# A minibinder against a Methanocella DUF2769 protein

The target, a DUF2769 domain-containing protein from Methanocella: MDKFDRTVKELKRLEPQDKARKVQRYLVKCQCPSCPSYTDCAKSDNEGIFCLMGNSFRCINEIKGCNCPACPVESELSMKDDMYCMKGSEFENRYFNNLR

The starting design, an 80-residue minibinder: MLEELFEELKKAKSEKEILEVIMKIKKEMFSLLKELAKNPTRENKELVNSKLDKIRNLVINWGAERGLAKMMEYMFEFFQ

The predicted pose of the binder on its target:
Amino acid sequence: MDKFDRTVKELKRLEPQDKARKVQRYLVKCQCPSCPSYTDCAKSDNEGIFCLMGNSFRCINEIKGCNCPACPVESELSMKDDMYCMKGSEFENRYFNNLR
Amino acid sequence: MLEELFEELKKAKSEKEILEVIMKIKKEMFSLLKELAKNPTRENKELVNSKLDKIRNLVINWGAERGLAKMMEYMFEFFQ
Repeated sequence: MDKFDRTVKELKRLEPQDKARKVQRYLVKCQCPSCPSYTDCAKSDNEGIFCLMGNSFRCINEIKGCNCPACPVESELSMKDDMYCMKGSEFENRYFNNLR
Repeated sequence: MLEELFEELKKAKSEKEILEVIMKIKKEMFSLLKELAKNPTRENKELVNSKLDKIRNLVINWGAERGLAKMMEYMFEFFQ
């Protein structure tokens, strides 16, 4: 069990109100809105925290840079991948890796 | 909105289609949490809890019936 697994285990114990505060805090810390790959489409849809939520539905189609390595949310949750906006969340990535 | 997404999930034929609909459902569940954070009254807490519980149970049961319990476990771990 790695640090990400332990952190998620603690987060899933939260009451929904406390989870909601965590999500809002992560949205504030998220570096994707300042990322070169982030679009006006994504901003209008209030997309962010792709590492938790999953890839952009329609708004991010091209990688022009990636802020994930410097992102406080990724650091706090002990995630180390990048380009979550195109690849999917850490959960999807772990599912695929576990199915090998 | 969530009910429509669950109907879309039932129509999905491939693992790729299933994962795409699951991501839409997760986005909607995160949207509910964002709305609760903006107005955290007891009434909104109860409403959001009810919606999240309902969709989580529907998706988990649907997945179990189709042999996808492990997929649902990974995808919805945050929303237990």

The site combines helices and loops. Target V23, L52 and M53 form a nonpolar patch that receives binder F30, while target P16, Q17 and A20 meet the end of binder helix 2. An aromatic stretch, target F91, Y95 and F96, surrounds the acidic target E92 and faces binder helices 2 and 4 and the tail. Below, residues belong to the binder unless marked as the target's.

All structures are modeled, and the effects on binding are estimates that no experiment has tested.

Step 1. L19D/K24E/K26F gives a large predicted loss against the starting design. Originally L19 rests on target F96, K24 lies against target F57, and K26 forms a salt bridge with target E92. The variant cannot be placed reliably. Removing that bridge while making helix 2 more acidic is a plausible cause, though the three effects cannot be separated.

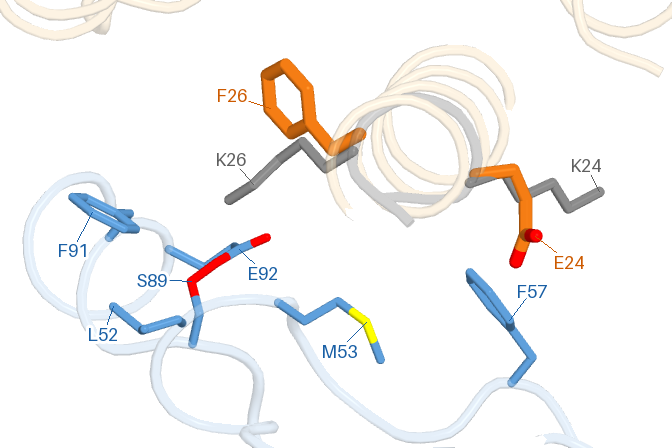
K26F and K24E laid onto the earlier pose near target M53, F57 and E92, with old side chains gray, new ones orange and target residues blue. Each close-up shows one of several predicted models, with close polar atoms joined by dashes; some don't hold up in repeat predictions, and the text doesn't count them.

Step 2. K26R/K34L/F78Q comes out ahead in the prediction and becomes the running best. R26 trades the lysine's salt bridge for a hydrogen bond to the backbone of target L52 and contact with target F91. L34 gives up a hydrogen bond to the backbone of target N46 but spreads across target V23, Q24 and L27. Q78 keeps the backbone hydrogen bond to target K19 while covering less nonpolar surface. No single mutation can be credited from this comparison.

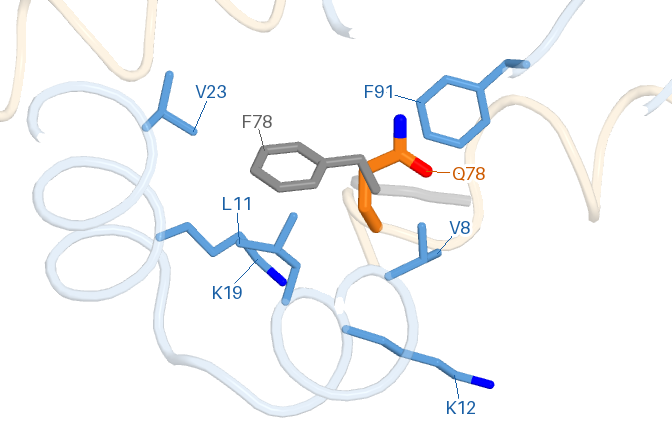
F78Q among target L11, K19, V23 and F91.

Step 3. With L19D alone, predicted affinity is lower. L19 lies against target Y95 and F96 in the running best, whereas the variant has no dependable modeled position. Aspartate is probably too short to reach these rings without pressing its charge against them.

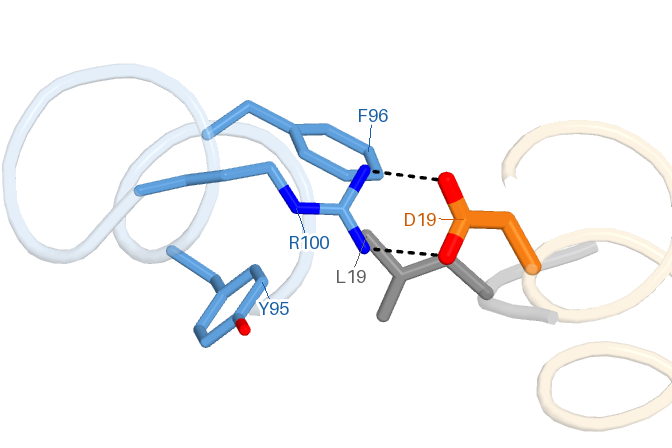
L19D beside target Y95, F96 and R100.

Step 4. Q78F brings a predicted gain and is carried forward. The restored phenylalanine again lies against target K19 and V23 as well as target L11 and F91. Both residues make the same backbone hydrogen bond, so the advantage likely comes from the ring filling a largely nonpolar hollow. R26 also rearranges, bonding to target S89, E92 and the backbone of target M53.

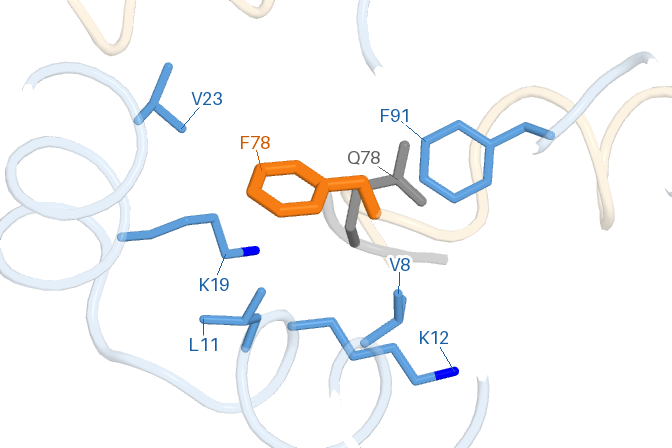
Q78F with target L11, K19, V23 and F91.

Step 5. The R26K variant is expected to be a much weaker binder. Arginine's hydrogen bonds and its salt bridge with target E92 disappear, and lysine only grazes the same region. Since both residues are positive, the difference probably lies in arginine's reach and its broad guanidinium group, which can engage several acceptors at once.

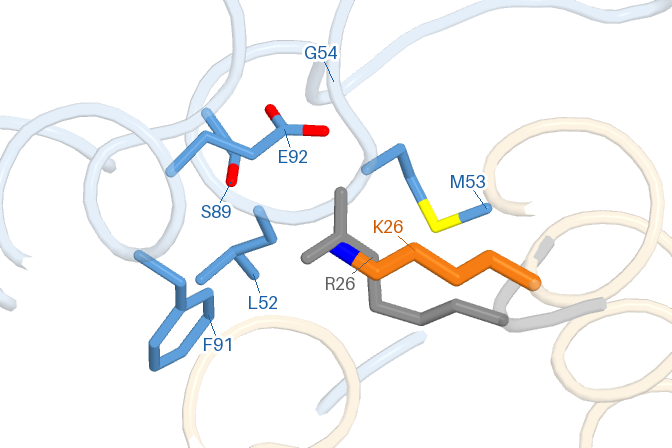
R26K near target M53, S89 and E92.

Step 6. L34K/E46K/N49Y falls far behind in the prediction. K34 exchanges contact with target V23 and Q24 for a hydrogen bond to the backbone of target N46. Y49 touches target P16 as asparagine does, and position 46 has no stable partner in either form. Elsewhere, R26 and Y74 lose hydrogen bonds to target M53 and N98, respectively. These changes do not identify the mutation responsible.

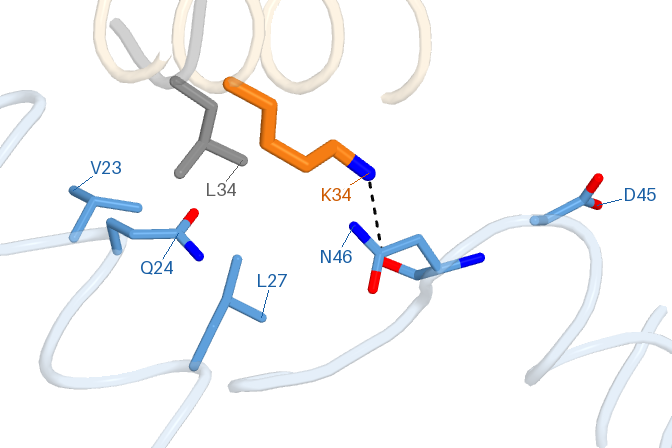
L34K beside target V23, Q24, L27 and N46.

Step 7. N49Y by itself lowers predicted affinity. The larger side chain still meets only target P16, while L19 loses target F96 and M23 loses target E92. In this background, the ring may disturb the binder's seating without finding a new partner.

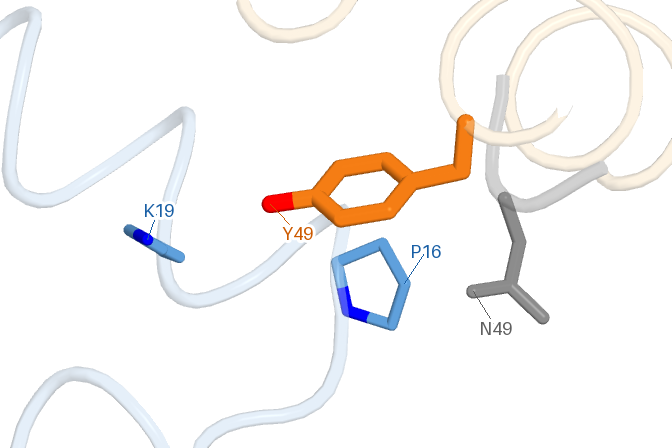
N49Y next to target P16 and K19.

Step 8. Y74A produces a large predicted loss. Tyrosine stretches along target R94, Y95 and N98 and hydrogen-bonds to the last of these, while alanine reaches only target Y95. Helix 4 appears to need a broad side chain here to cover the neighboring target surface.

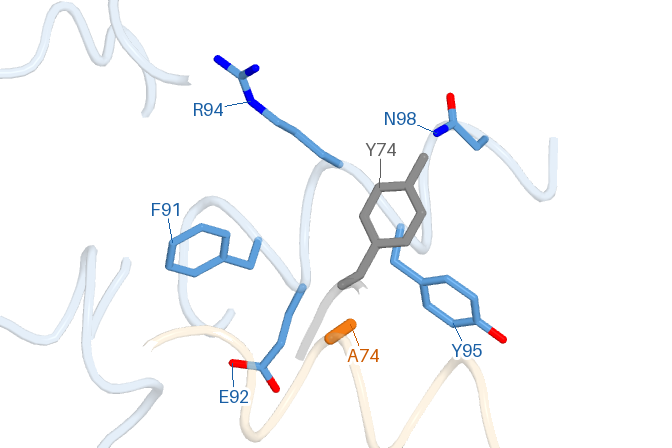
Y74A facing target R94, Y95 and N98.

Step 9. For F30D/L36E/K38I, predicted affinity is far lower. In the running best, F30 covers target V23, L52 and M53, L36 sits against target P16, Q17 and A20, and K38 only brushes target Q24. The variant yields no trustworthy complex. Placing carboxylates on two mostly nonpolar surfaces is a likely cost, since they would shed water with little compensation, but neither mutation is isolated.

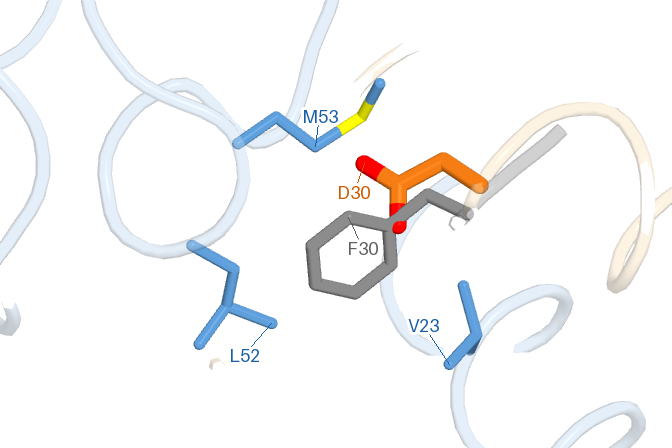
F30D laid onto the earlier pose, with target V23, L52 and M53.

Step 10. F79Y comes out far behind in the prediction. F79 has only a glancing contact with target K19, whereas tyrosine lies against target M53 and hydrogen-bonds to its backbone. Meanwhile L19, E20 and M23 lose their respective contacts with target F96, F57 and E92. The new bond may come at the expense of the fit along helix 2.

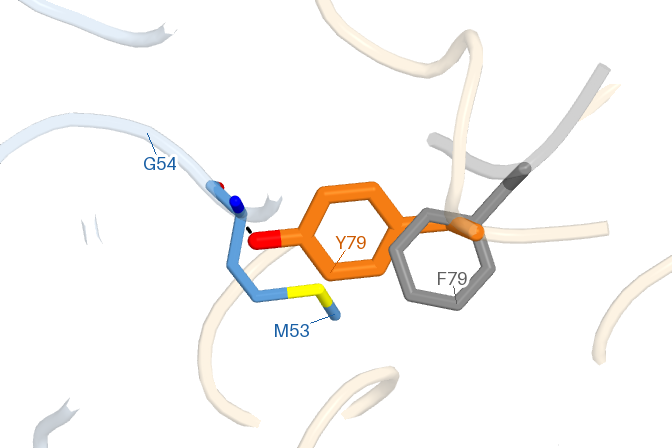
F79Y near target M53 and G54, with the old binder laid onto the new pose.

Step 11. E46K is expected to make a much weaker binder. Neither side chain touches the target steadily, so local contacts do not explain the result. The charge reversal may act indirectly, as distant contacts change, including the loss of the R26 bond to the backbone of target M53.

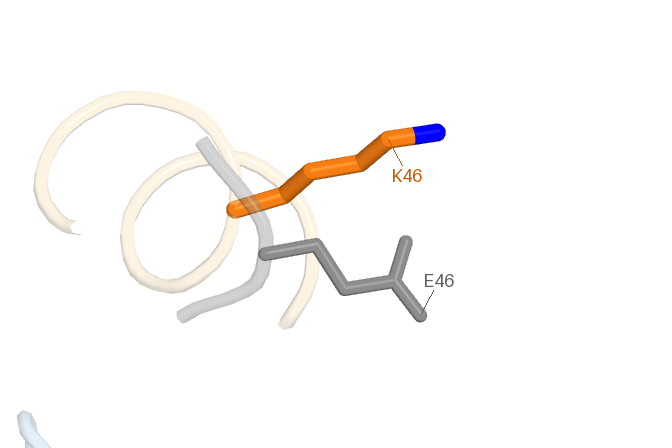
E46K, with no target residue close enough to be drawn.

Step 12. L19E/E20I/Q80Y leaves predicted affinity about the same, and the step 4 design remains the running best. Positions 19 and 20 keep their contacts with target F96 and F57, respectively, and position 80 still only skims target K12. Glutamate is one methylene longer than the aspartate of step 3 and may touch the ring while keeping its charge in water, although the other mutations could mask a cost.

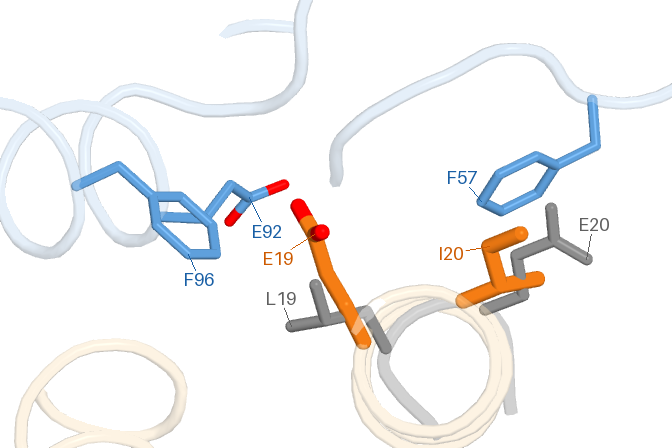
L19E and E20I with target F57, E92 and F96.

Step 13. A large predicted loss follows F30L/L36V/Y74A. Each side chain shrinks and covers less: L30 retains only target M53, V36 loses target A20, and A74 keeps only target Y95. Because Y74A alone gives a large predicted loss, the share of the other two is unclear.

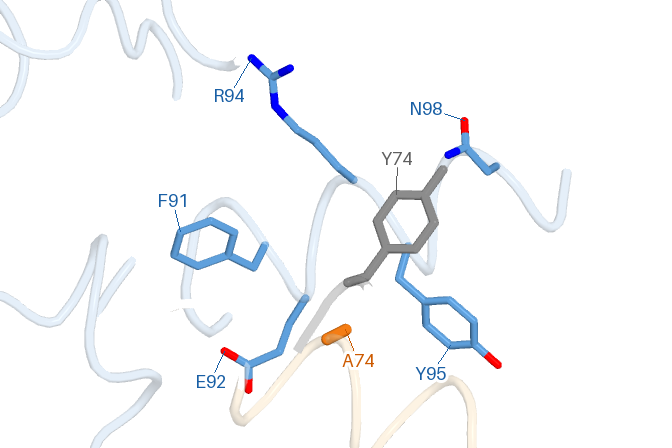
Y74A near target F91, R94, Y95 and N98.

Step 14. F30L/N49L/Y74F comes out behind in the prediction. L30 again reaches only target M53, and L49 maintains contact with target P16. F74 preserves the tyrosine's packing but cannot hydrogen-bond to target N98. The milder decline than in step 13 is consistent with a benefit from the ring at 74, though the variants also differ elsewhere.

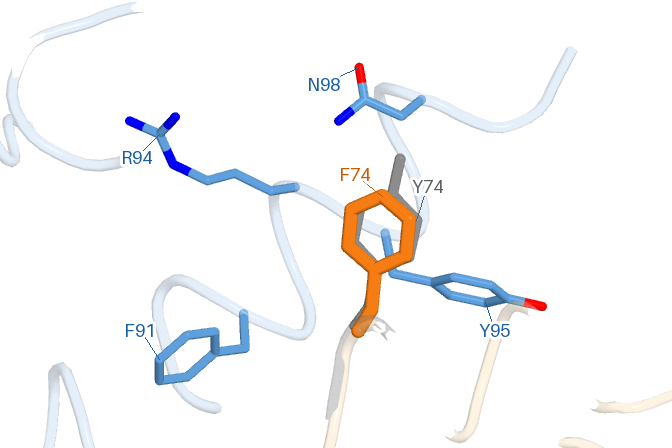
Y74F alongside target R94, Y95 and N98.

Step 15. With L34K/K45A/N49Y, predicted affinity is higher, and the variant becomes the running best. The binder shifts on the target. A45 nestles against target P16 and Q17, where lysine makes little contact, and Y49 reaches target K19 as well as target P16. K34 hydrogen-bonds to the backbones of target D45 and N46, whose carbonyls suit its ammonium group. L34K and N49Y also occur in the unfavorable step 6, and N49Y alone is a predicted loss. The small alanine may therefore permit a seating that suits them, but K45A is never tried alone.

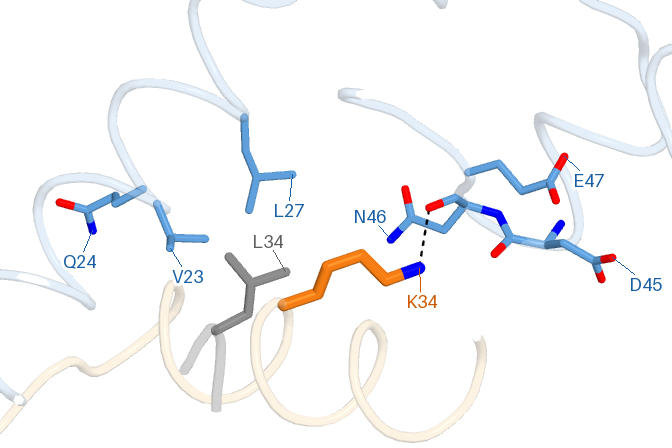
L34K with target L27, D45, N46 and E47.

Step 16. The E20F/A37H/M75N variant is expected to be a weaker binder than the running best. F20 meets target F57 but forfeits the glutamate's salt bridge with target R58. H37 adds contacts along target A20, V23 and L27, while N75 loses the methionine's contact with target E92. The bridge from R26 to target E92 also disappears. The lost ion pairs may outweigh the added packing.

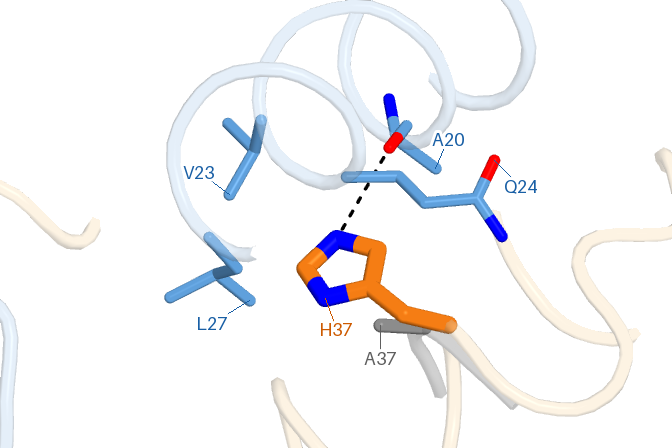
A37H among target A20, V23, Q24 and L27.

The best design overall is that of step 15, which differs from the start by K26R/K45A/N49Y and has a far higher predicted affinity.

Its sequence: MLEELFEELKKAKSEKEILEVIMKIRKEMFSLLKELAKNPTRENAELVYSKLDKIRNLVINWGAERGLAKMMEYMFEFFQ

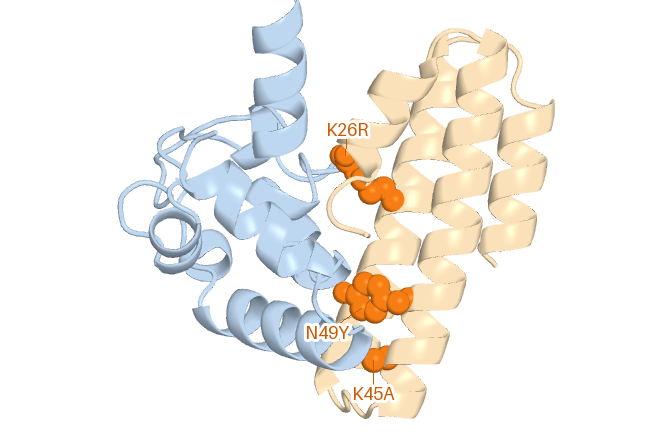
The final complex, with the target pale blue, the binder pale orange and side chains that differ from the start as orange spheres.

The predictions favor an interface carried by R26 and the aromatic residues F30, Y74 and F78. Arginine at 26 links target E92 to the loop around target M53 and N55. Phenylalanines at 30 and 78 cover the nonpolar surface around target I49 and M53, and Y74 lies against target F91 and Y95. Single mutations support the choices at 26, 74 and 78, while the case for F30 rests on combined changes. Toward the edges of the site, the favored combination is a small A45 and an aromatic Y49 against target P16, together with K34 bonded to the backbones of target D45 and N46.

The predictions disfavor lysine at 26 or 46, aspartate at 19, alanine at 74, glutamine at 78 and tyrosine at 79, and probably smaller or acidic side chains at 30 and 36. They also caution against judging a mutation by its own new contacts, since bonds gained in one place often accompany losses in another.